User: What chemical problem does this site on an OsmC family protein from Lactobacillaceae pose for a nanobody?

Target: MGGTNTGMNPVELVLSSLGTSLQETAAELAPKNKFNYEQMIVSLEGDLDAAGFMGDPDIRNGFQEIRYQLQFKTQESQADCGKFADLVAANCPIEDMLSHGVTVVLDQVEIV

Starting nanobody: EVQLVESGGGLVQAGGSLRLSCAASGFTFSDATLTWYRQAPGKEREWVAAIDPDGDTEYADSVKGRFTISRDNSKNTVYLQMNSLKPEDTAVYYCNVFVWLTPRRVAAYWGQGTQVTVSS

Predicted structure:
């Protein structure tokens, strides 16, 4: 195994990618929408049954649901935070991939 | 309620040192993988270092030999010792947690960040 990924397993990478994508999307959109905040804190949870990973055919092998919360450190109103959060969610690439699915194709297998 | 609070940031001259702390509560700290990320202005958030529940560590190539991650499970705290600091290390540093809450549920949490500024 390469040395660059030993600190994150695939499940961690999925959640961290969503969290990072939400943070980056918010940072990009905020100035364009005149929304001002000091911080946006993302907390994520997911339902994932380890038994499916271990080969139980009666248990789904991937995330069944992912949930997140956003906390803003800001002078903006609660209503404006809600509108901004909806905009962030609508423009987040990782949320789009997860909520709509992406076709994954095994294109080639070879021995090297 | 999960809380992650980073501290120890500040302004330092190039070649200097800082030690960041992330104090955690609201989950079983000893079961968690702790990770430091950083984000410079106008750049994407970058992975820096991680330490798993077994104490195994990994570092980004850009910080190897200069930064050391450690944890103290008795204080629910993860540390980042940053030596030989460079202006390129200027960023907001974020603490991140990944933990299995149950065999059927995982969670990830982010701290609020602490600013590190390295002047030349």
């Amino acid at each position: 195994m390469g040395g660059t990924n030993t600190g994150m397993n695939p499940v961690e990478l999925v959640l961290s990618s969503l969290g990072t994508s939400l943070q980056e999307t918010a940072a990009e959109l905020a100035p364009k929408n005149k929304f001002n905040y000091e911080q946006m804190i993302v907390s994520l949870e997911g339902d994932l049954d380890a038994a499916g990973f271990m080969g139980d055919p009666d248990i789904r092998n991937g995330f069944q649901e992912i949930r997140y919360q956003l906390q803003f450190k800001t002078q903006e109103s609660q209503a404006d935070c809600g509108k901004f959060a909806d905009l962030v969610a609508a423009n987040c690439p990782i949320e789009d991939m997860l909520s709509h699915g992406v076709t994954v194709v095994l294109d080639q297998v070879e021995i090297v | 309620e999960v809380q992650l609070v980073e501290s120890g940031g500040g302004l330092v001259q190039a070649g200097g040192s800082l030690r960041l702390s992330c104090a955690a509560s609201g989950f079983t700290f000893s079961d968690a993988t702790l990770t430091w990320y950083r984000q410079a202005p106008g750049k994407e958030r970058e992975w820096v270092a991680a330490i798993d529940p077994d104490g195994d560590t990994e570092y980004a190539d850009s910080v190897k030999g200069r930064f050391t991650i450690s944890r103290d499970n008795s204080k629910n705290t993860v540390y980042l010792q940053m030596n030989s600091l460079k202006p390129e290390d200027t960023a907001v540093y974020y603490c991140n947690v990944f933990v299995w809450l149950t065999p059927r549920r995982v969670a990830a949490y982010w701290g609020q960040g602490t600013q590190v500024t390295v002047s030349s």

Expert: The site combines a strand whose backbone offers hydrogen bonds, a neighbouring helix bearing hydrophobic side chains, and several acidic residues. A binder has to cover the greasy surface while leaving polar groups a partner or access to water. Structures here are computed rather than measured, as is every verdict on whether binding rises, falls or holds. Each candidate is compared with the parent sequence, meaning the best design so far.

User: What does F98P do in the binder's CDR3?

Expert: F98 rests against target V11, E12 and L15. Proline is predicted to weaken binding, and no reliable bound structure emerges. It probably cannot cover the helix as the phenyl ring does, and it also restricts the backbone.

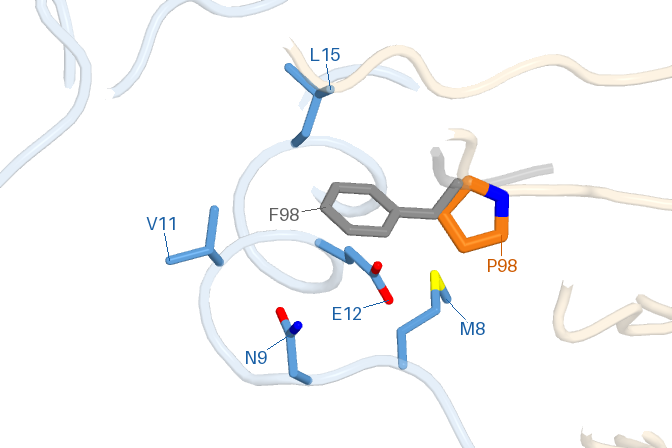
F98P near target V11, E12 and L15, with the old side chain gray, the new one orange and target residues blue. These views use one predicted model apiece and draw its polar contacts as dashes; the text goes by what most predictions agree on, which may be fewer bonds.

User: And F98M+Y109R?

Expert: Besides F98, this replaces CDR3's Y109, which lies against target S43. The pair is predicted to weaken binding. The nanobody's placement becomes uncertain, and neither substitution can be blamed individually.

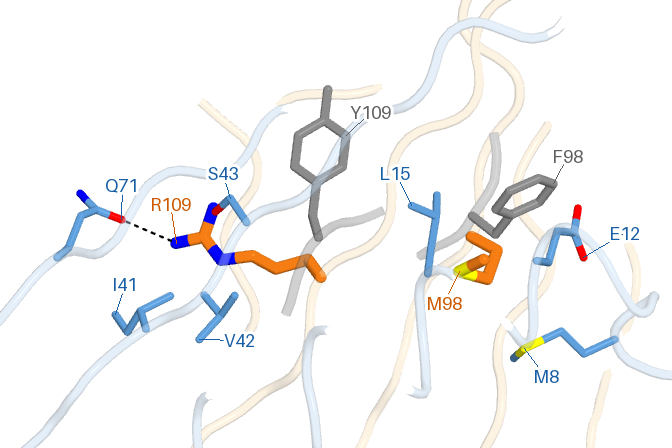
F98M+Y109R with target E12, L15 and S43.

User: What about D56I+E58I+F98L?

Expert: In CDR2, D56 has no lasting contact, while E58 touches target G3 and hydrogen-bonds to T6. Replacing both along with F98 is predicted to weaken binding. There is no dependable complex to show which change matters.

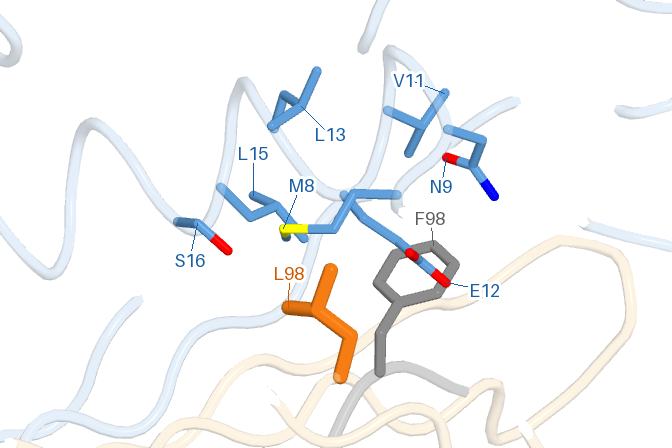
F98L beside target M8, V11, E12 and L15.

User: What does F98L do alone?

Expert: Only the ring on target V11, E12 and L15 is replaced, and this is predicted to weaken binding, leaving the docking unresolved. Leucine is also hydrophobic, so the ring's size or flat shape probably matters.

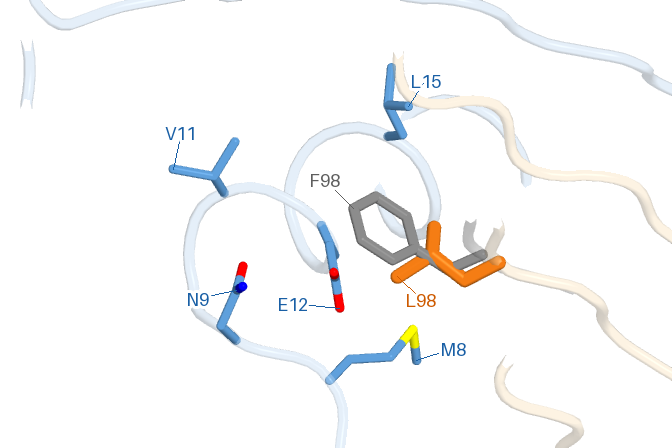
F98L with target N9, V11, E12 and L15.

User: How does E58D+L101V+A107G fare?

Expert: Binder E58 contacts target G3 and T6. In CDR3, L101 leans on target E45, and A107 grazes L15, L44 and E45. The candidate is predicted to strengthen binding and becomes the parent sequence.

D58 only brushes target T6, V101 has no steady partner, and G107 keeps alanine's faint contacts. However, the nanobody shifts: its Y109 leaves target S43 to hydrogen-bond with E45, and its V106 trades packing against target L15 and G46 for L48. The benefit may come from this repositioning, which cannot be assigned to one substitution.

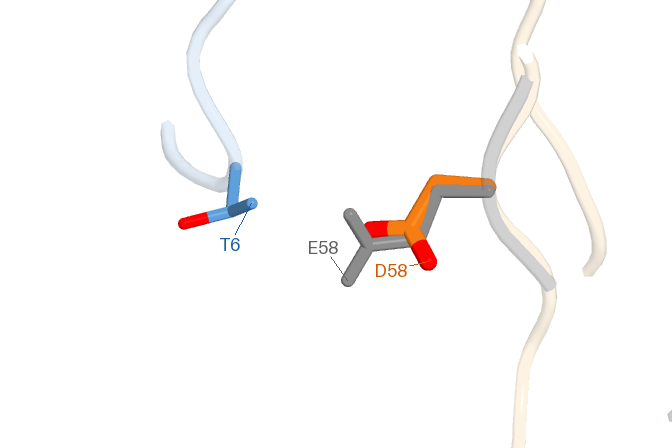
E58D near target T6, with the old binder laid onto the new pose.

User: What happens with V106Q?

Expert: Binder V106 nestles among target V11, L48 and F63, with a backbone hydrogen bond to G46. Glutamine is predicted to weaken binding greatly. No convincing complex forms, plausibly because a longer, polar side chain suits this hydrophobic patch poorly.

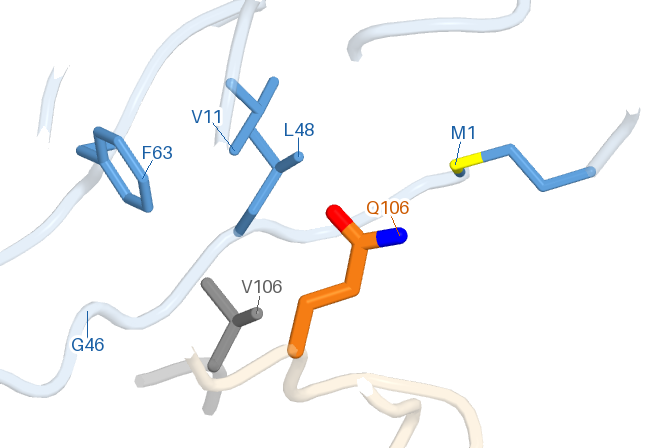
V106Q among target V11, G46, L48 and F63.

User: And A108M?

Expert: CDR3's A108 touches target L15 and pairs its backbone with L44. Methionine is predicted to strengthen binding, so it joins the parent sequence. It keeps those contacts and adds packing against target E12, S16 and L44. The longer, flexible side chain likely fills space between helix and strand that alanine leaves empty.

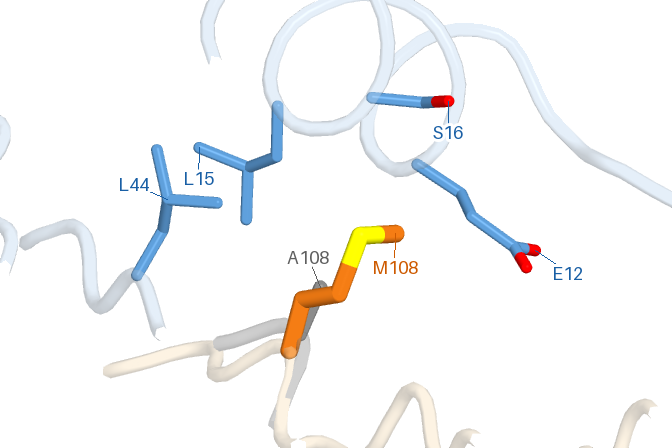
A108M with target E12, L15, S16 and L44.

User: What about F98L+W100L?

Expert: Binder F98 covers target V11, E12 and L15, while W100 lies on target L48 and A50. Swapping both rings for leucine is predicted to weaken binding sharply, with no trustworthy placement. Lost hydrophobic coverage is a likely cause, though W100L is not tested alone.

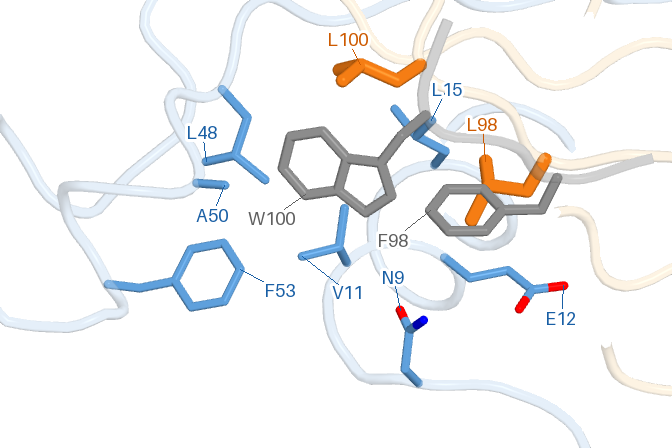
F98L+W100L laid onto the earlier design's pose, near target V11, L15, L48 and A50.

User: How about F98H+R104K?

Expert: Alongside F98 on the helix, this changes CDR3's R104, which packs and forms a salt bridge with target D49 and bonds to the L48 backbone. The combination is predicted to weaken binding. K104 keeps the bridge and backbone bond, but H98 touches target M8 instead of the helix, and binder W100 and P103 lose their hold on target A50. Those losses may explain the result.

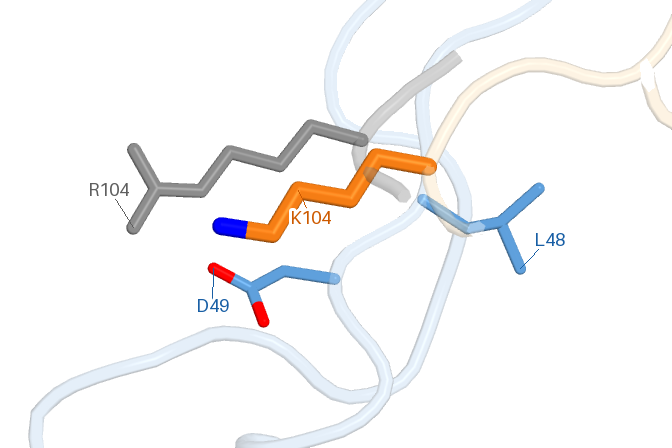
R104K beside target L48 and D49.

User: What does R105G do?

Expert: CDR3's R105 sits near target R67, another positive charge. Glycine is predicted to weaken binding severely, and the bound arrangement becomes unclear. Removing a repulsion should help, so the contacts do not explain this; glycine may make the loop too flexible.

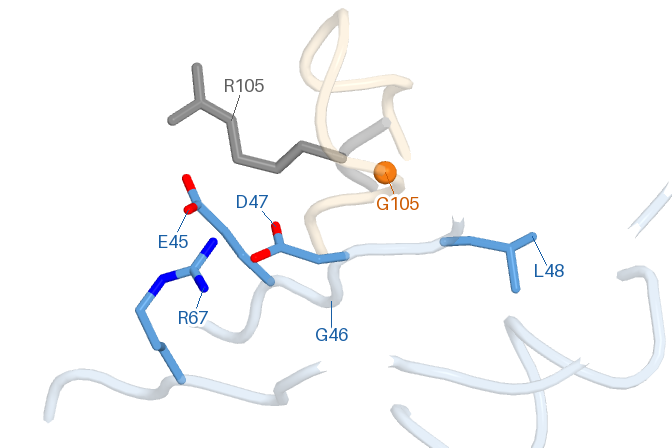
R105G near target E45, D47 and R67.

User: And D58E+G107A+M108Y?

Expert: Binder D58 and G107 only skim the target, whereas M108 fits against target E12, L15, S16 and L44. This candidate is predicted to leave binding about the same, and the parent sequence stays. E58 and A107 make only light contact. Y108 covers target E12, L15 and S16 and hydrogen-bonds to S16, while binder F98 loses target L15, so gains and losses may cancel.

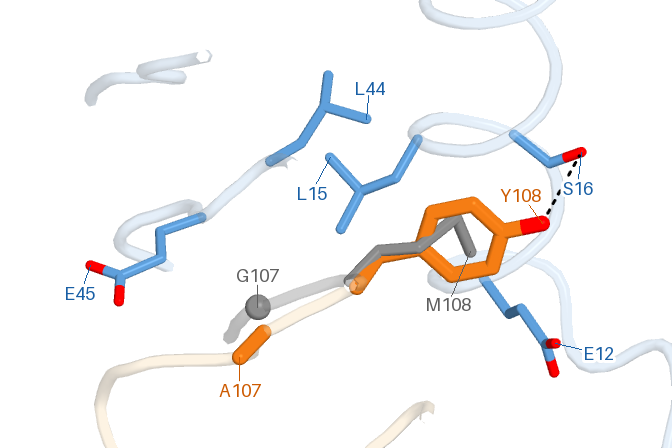
M108Y and G107A with target E12, L15, S16, L44 and E45.

User: What about F98R?

Expert: Arginine replaces the ring lying on target V11, E12 and L15, and is predicted to weaken binding greatly. No credible docking results. Any attraction to E12 apparently fails to offset putting a charge beside two hydrophobic residues.

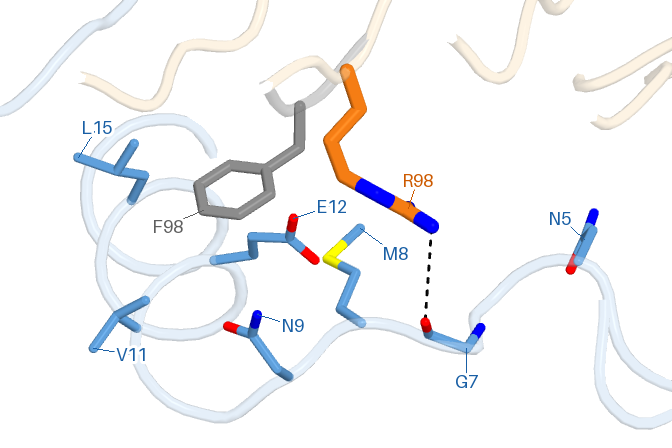
F98R near target M8, V11, E12 and L15.

User: How does R105P+G107R fare?

Expert: Binder R105 is near target R67, and G107 grazes target L15, L44 and E45. Together the substitutions are predicted to weaken binding markedly, without a settled complex. Proline might distort the backbone pairing, or arginine might crowd the strand.

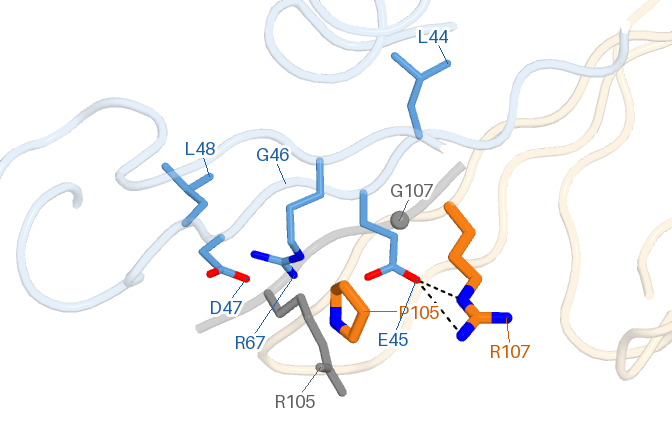
R105P+G107R with target L44, E45, G46 and R67.

User: And F98N+M108S?

Expert: Both original binder residues press against the target helix, sharing E12 and L15. The pair is predicted to weaken binding drastically. Placement is unreliable, presumably because small polar side chains leave that surface uncovered.

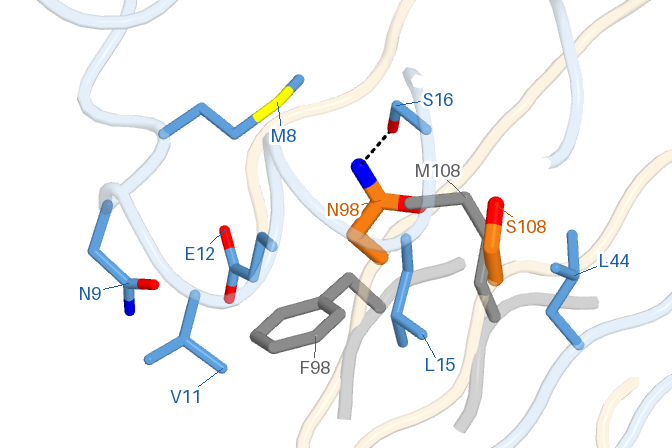
F98N+M108S near target V11, E12, L15 and L44.

User: What happens with R105M+Y109N?

Expert: Binder R105 neighbours target R67, while Y109 touches and hydrogen-bonds to target E45. This candidate is predicted to weaken binding greatly and gives no clear bound structure. Losing both a positive charge and a hydrogen-bonding ring near an acidic strand may be responsible.

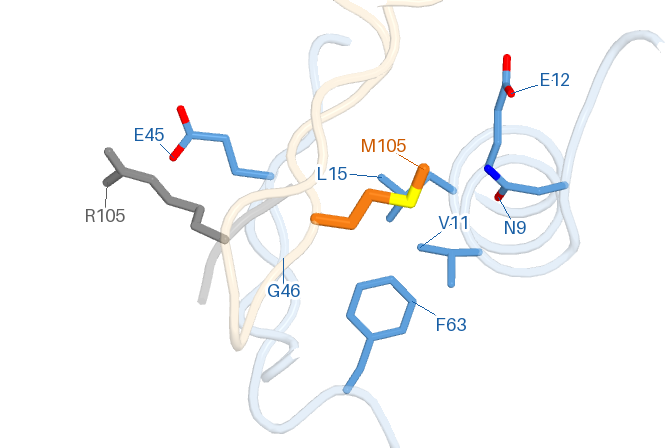
R105M laid onto the earlier design's pose, with target V11, L15, E45, G46 and F63.

User: What about F98S+V106I+Y109F?

Expert: Binder F98 meets the helix, V106 meets target V11, G46 and F63, and Y109 bonds to target E45. Changing all three is predicted to weaken binding steeply, with no dependable pose. Losing F98 is a plausible cause, but the extra bulk at 106 or the missing hydroxyl at 109 could contribute.

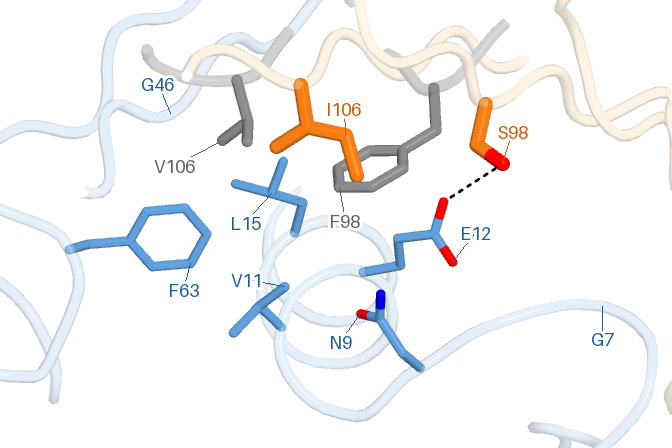
V106I and F98S with target V11, L15, G46 and F63.

User: How about R105K+Y109H?

Expert: In the parent sequence, R105 lies near target R67 and Y109 bonds to target E45. The pair is predicted to strengthen binding and is carried forward. K105 forms a salt bridge with target E45, while H109 packs against and hydrogen-bonds to target S43. In the framework, Y37 gains a hydrogen bond to target S16, and W110 moves from target I41 to G19. Giving each of the two strand side chains a polar partner may be what helps.

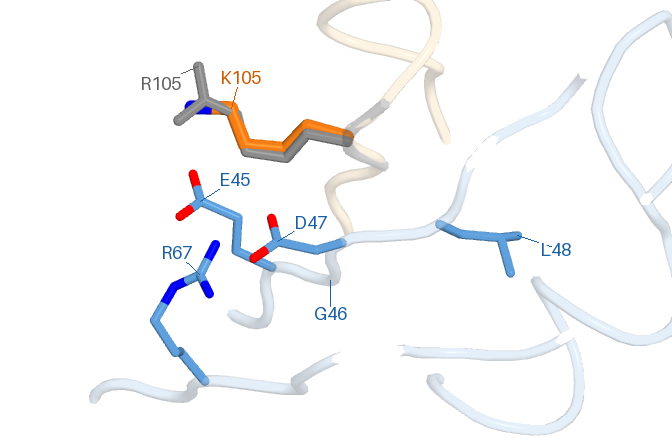
R105K near target E45, D47 and R67.

User: What does K105R do here?

Expert: Binder K105 packs and pairs its charge with target E45. Restoring arginine is predicted to weaken binding. R105 bridges to both target E45 and D47, but it also approaches R67, and binder E44 loses contact with target E24. Repulsion from R67 may outweigh the extra salt bridge.

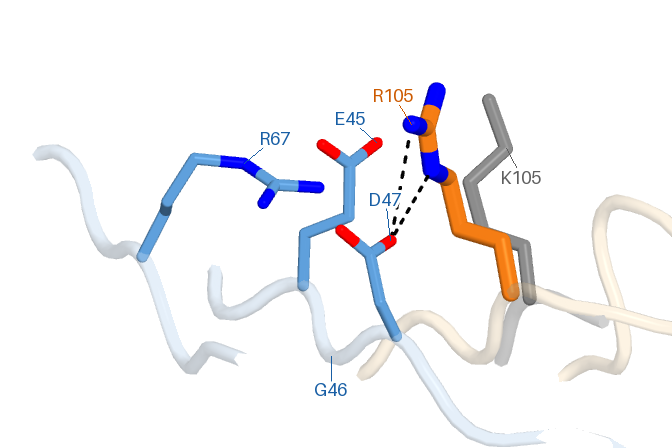
K105R with target E45, D47 and R67.

User: And V101L+K105R?

Expert: Binder V101 has no steady contact, and K105 bridges to target E45. This combination is predicted to strengthen binding and becomes the parent sequence. L101 rests on target E45, and R105 bridges to E45 without the close approach to R67. Only leucine distinguishes this candidate from the previous one, so it earns the credit in this setting, perhaps by steering the arginine.

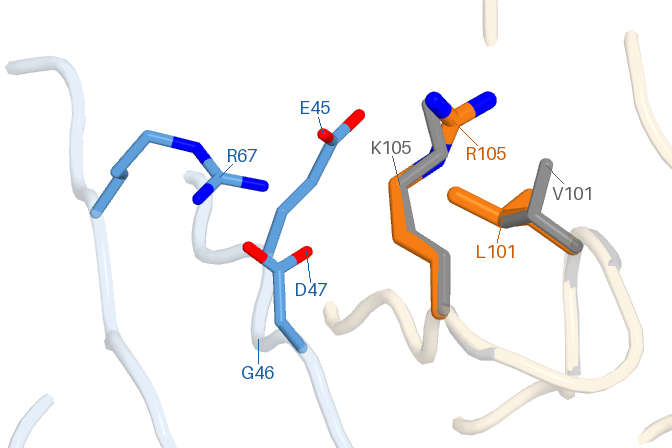
V101L+K105R with target E45, G46, D47 and R67.

User: Which design is best overall?

Expert: That last candidate, which differs from the start by E58D+A107G+A108M+Y109H, since positions 101 and 105 have returned to their original residues. Together these substitutions are predicted to strengthen binding greatly, and the modelled interface is confident.

Final nanobody: EVQLVESGGGLVQAGGSLRLSCAASGFTFSDATLTWYRQAPGKEREWVAAIDPDGDTDYADSVKGRFTISRDNSKNTVYLQMNSLKPEDTAVYYCNVFVWLTPRRVGMHWGQGTQVTVSS

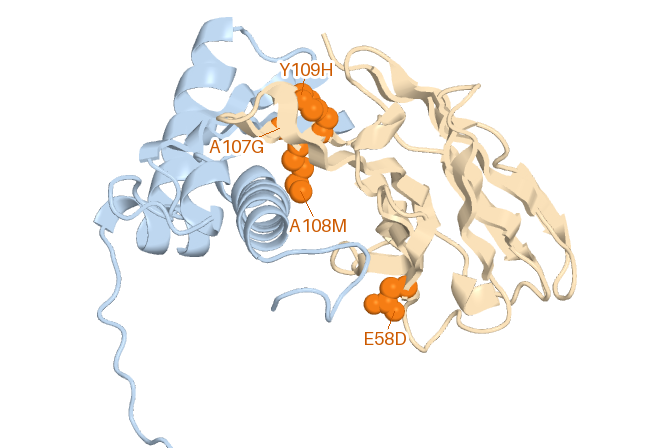
The final complex, with the target pale blue, the binder pale orange and side chains that differ from the start as orange spheres.

User: What does this target want from a binder?

Expert: The predictions favor a CDR3 that runs along the target's strand and adjoining loop, with binder P103, R104, V106 and M108 making backbone hydrogen bonds to target A50, L48, G46 and L44, respectively. Hydrophobic side chains fill in alongside: phenylalanine at 98 on the helix, tryptophan at 100 over target L48 and A50, valine at 106 against target V11 and F63, and methionine at 108 between helix and strand. Tyrosine at 108 appears tolerated in the one combination tried.

Around that core, they favor a positive residue at 104 for target D49, another at 105 for target E45, and a hydrogen-bonding side chain such as histidine at 109 for target S43. The choice at 105 depends on its neighbour: lysine does better than arginine with V101, while arginine with L101 does best.

They disfavor replacing F98, since every candidate doing so fares worse. Also to be avoided are glutamine at 106, an uncharged residue at 105 (though only glycine is tested alone), and probably any arrangement that aims a positive charge at target R67.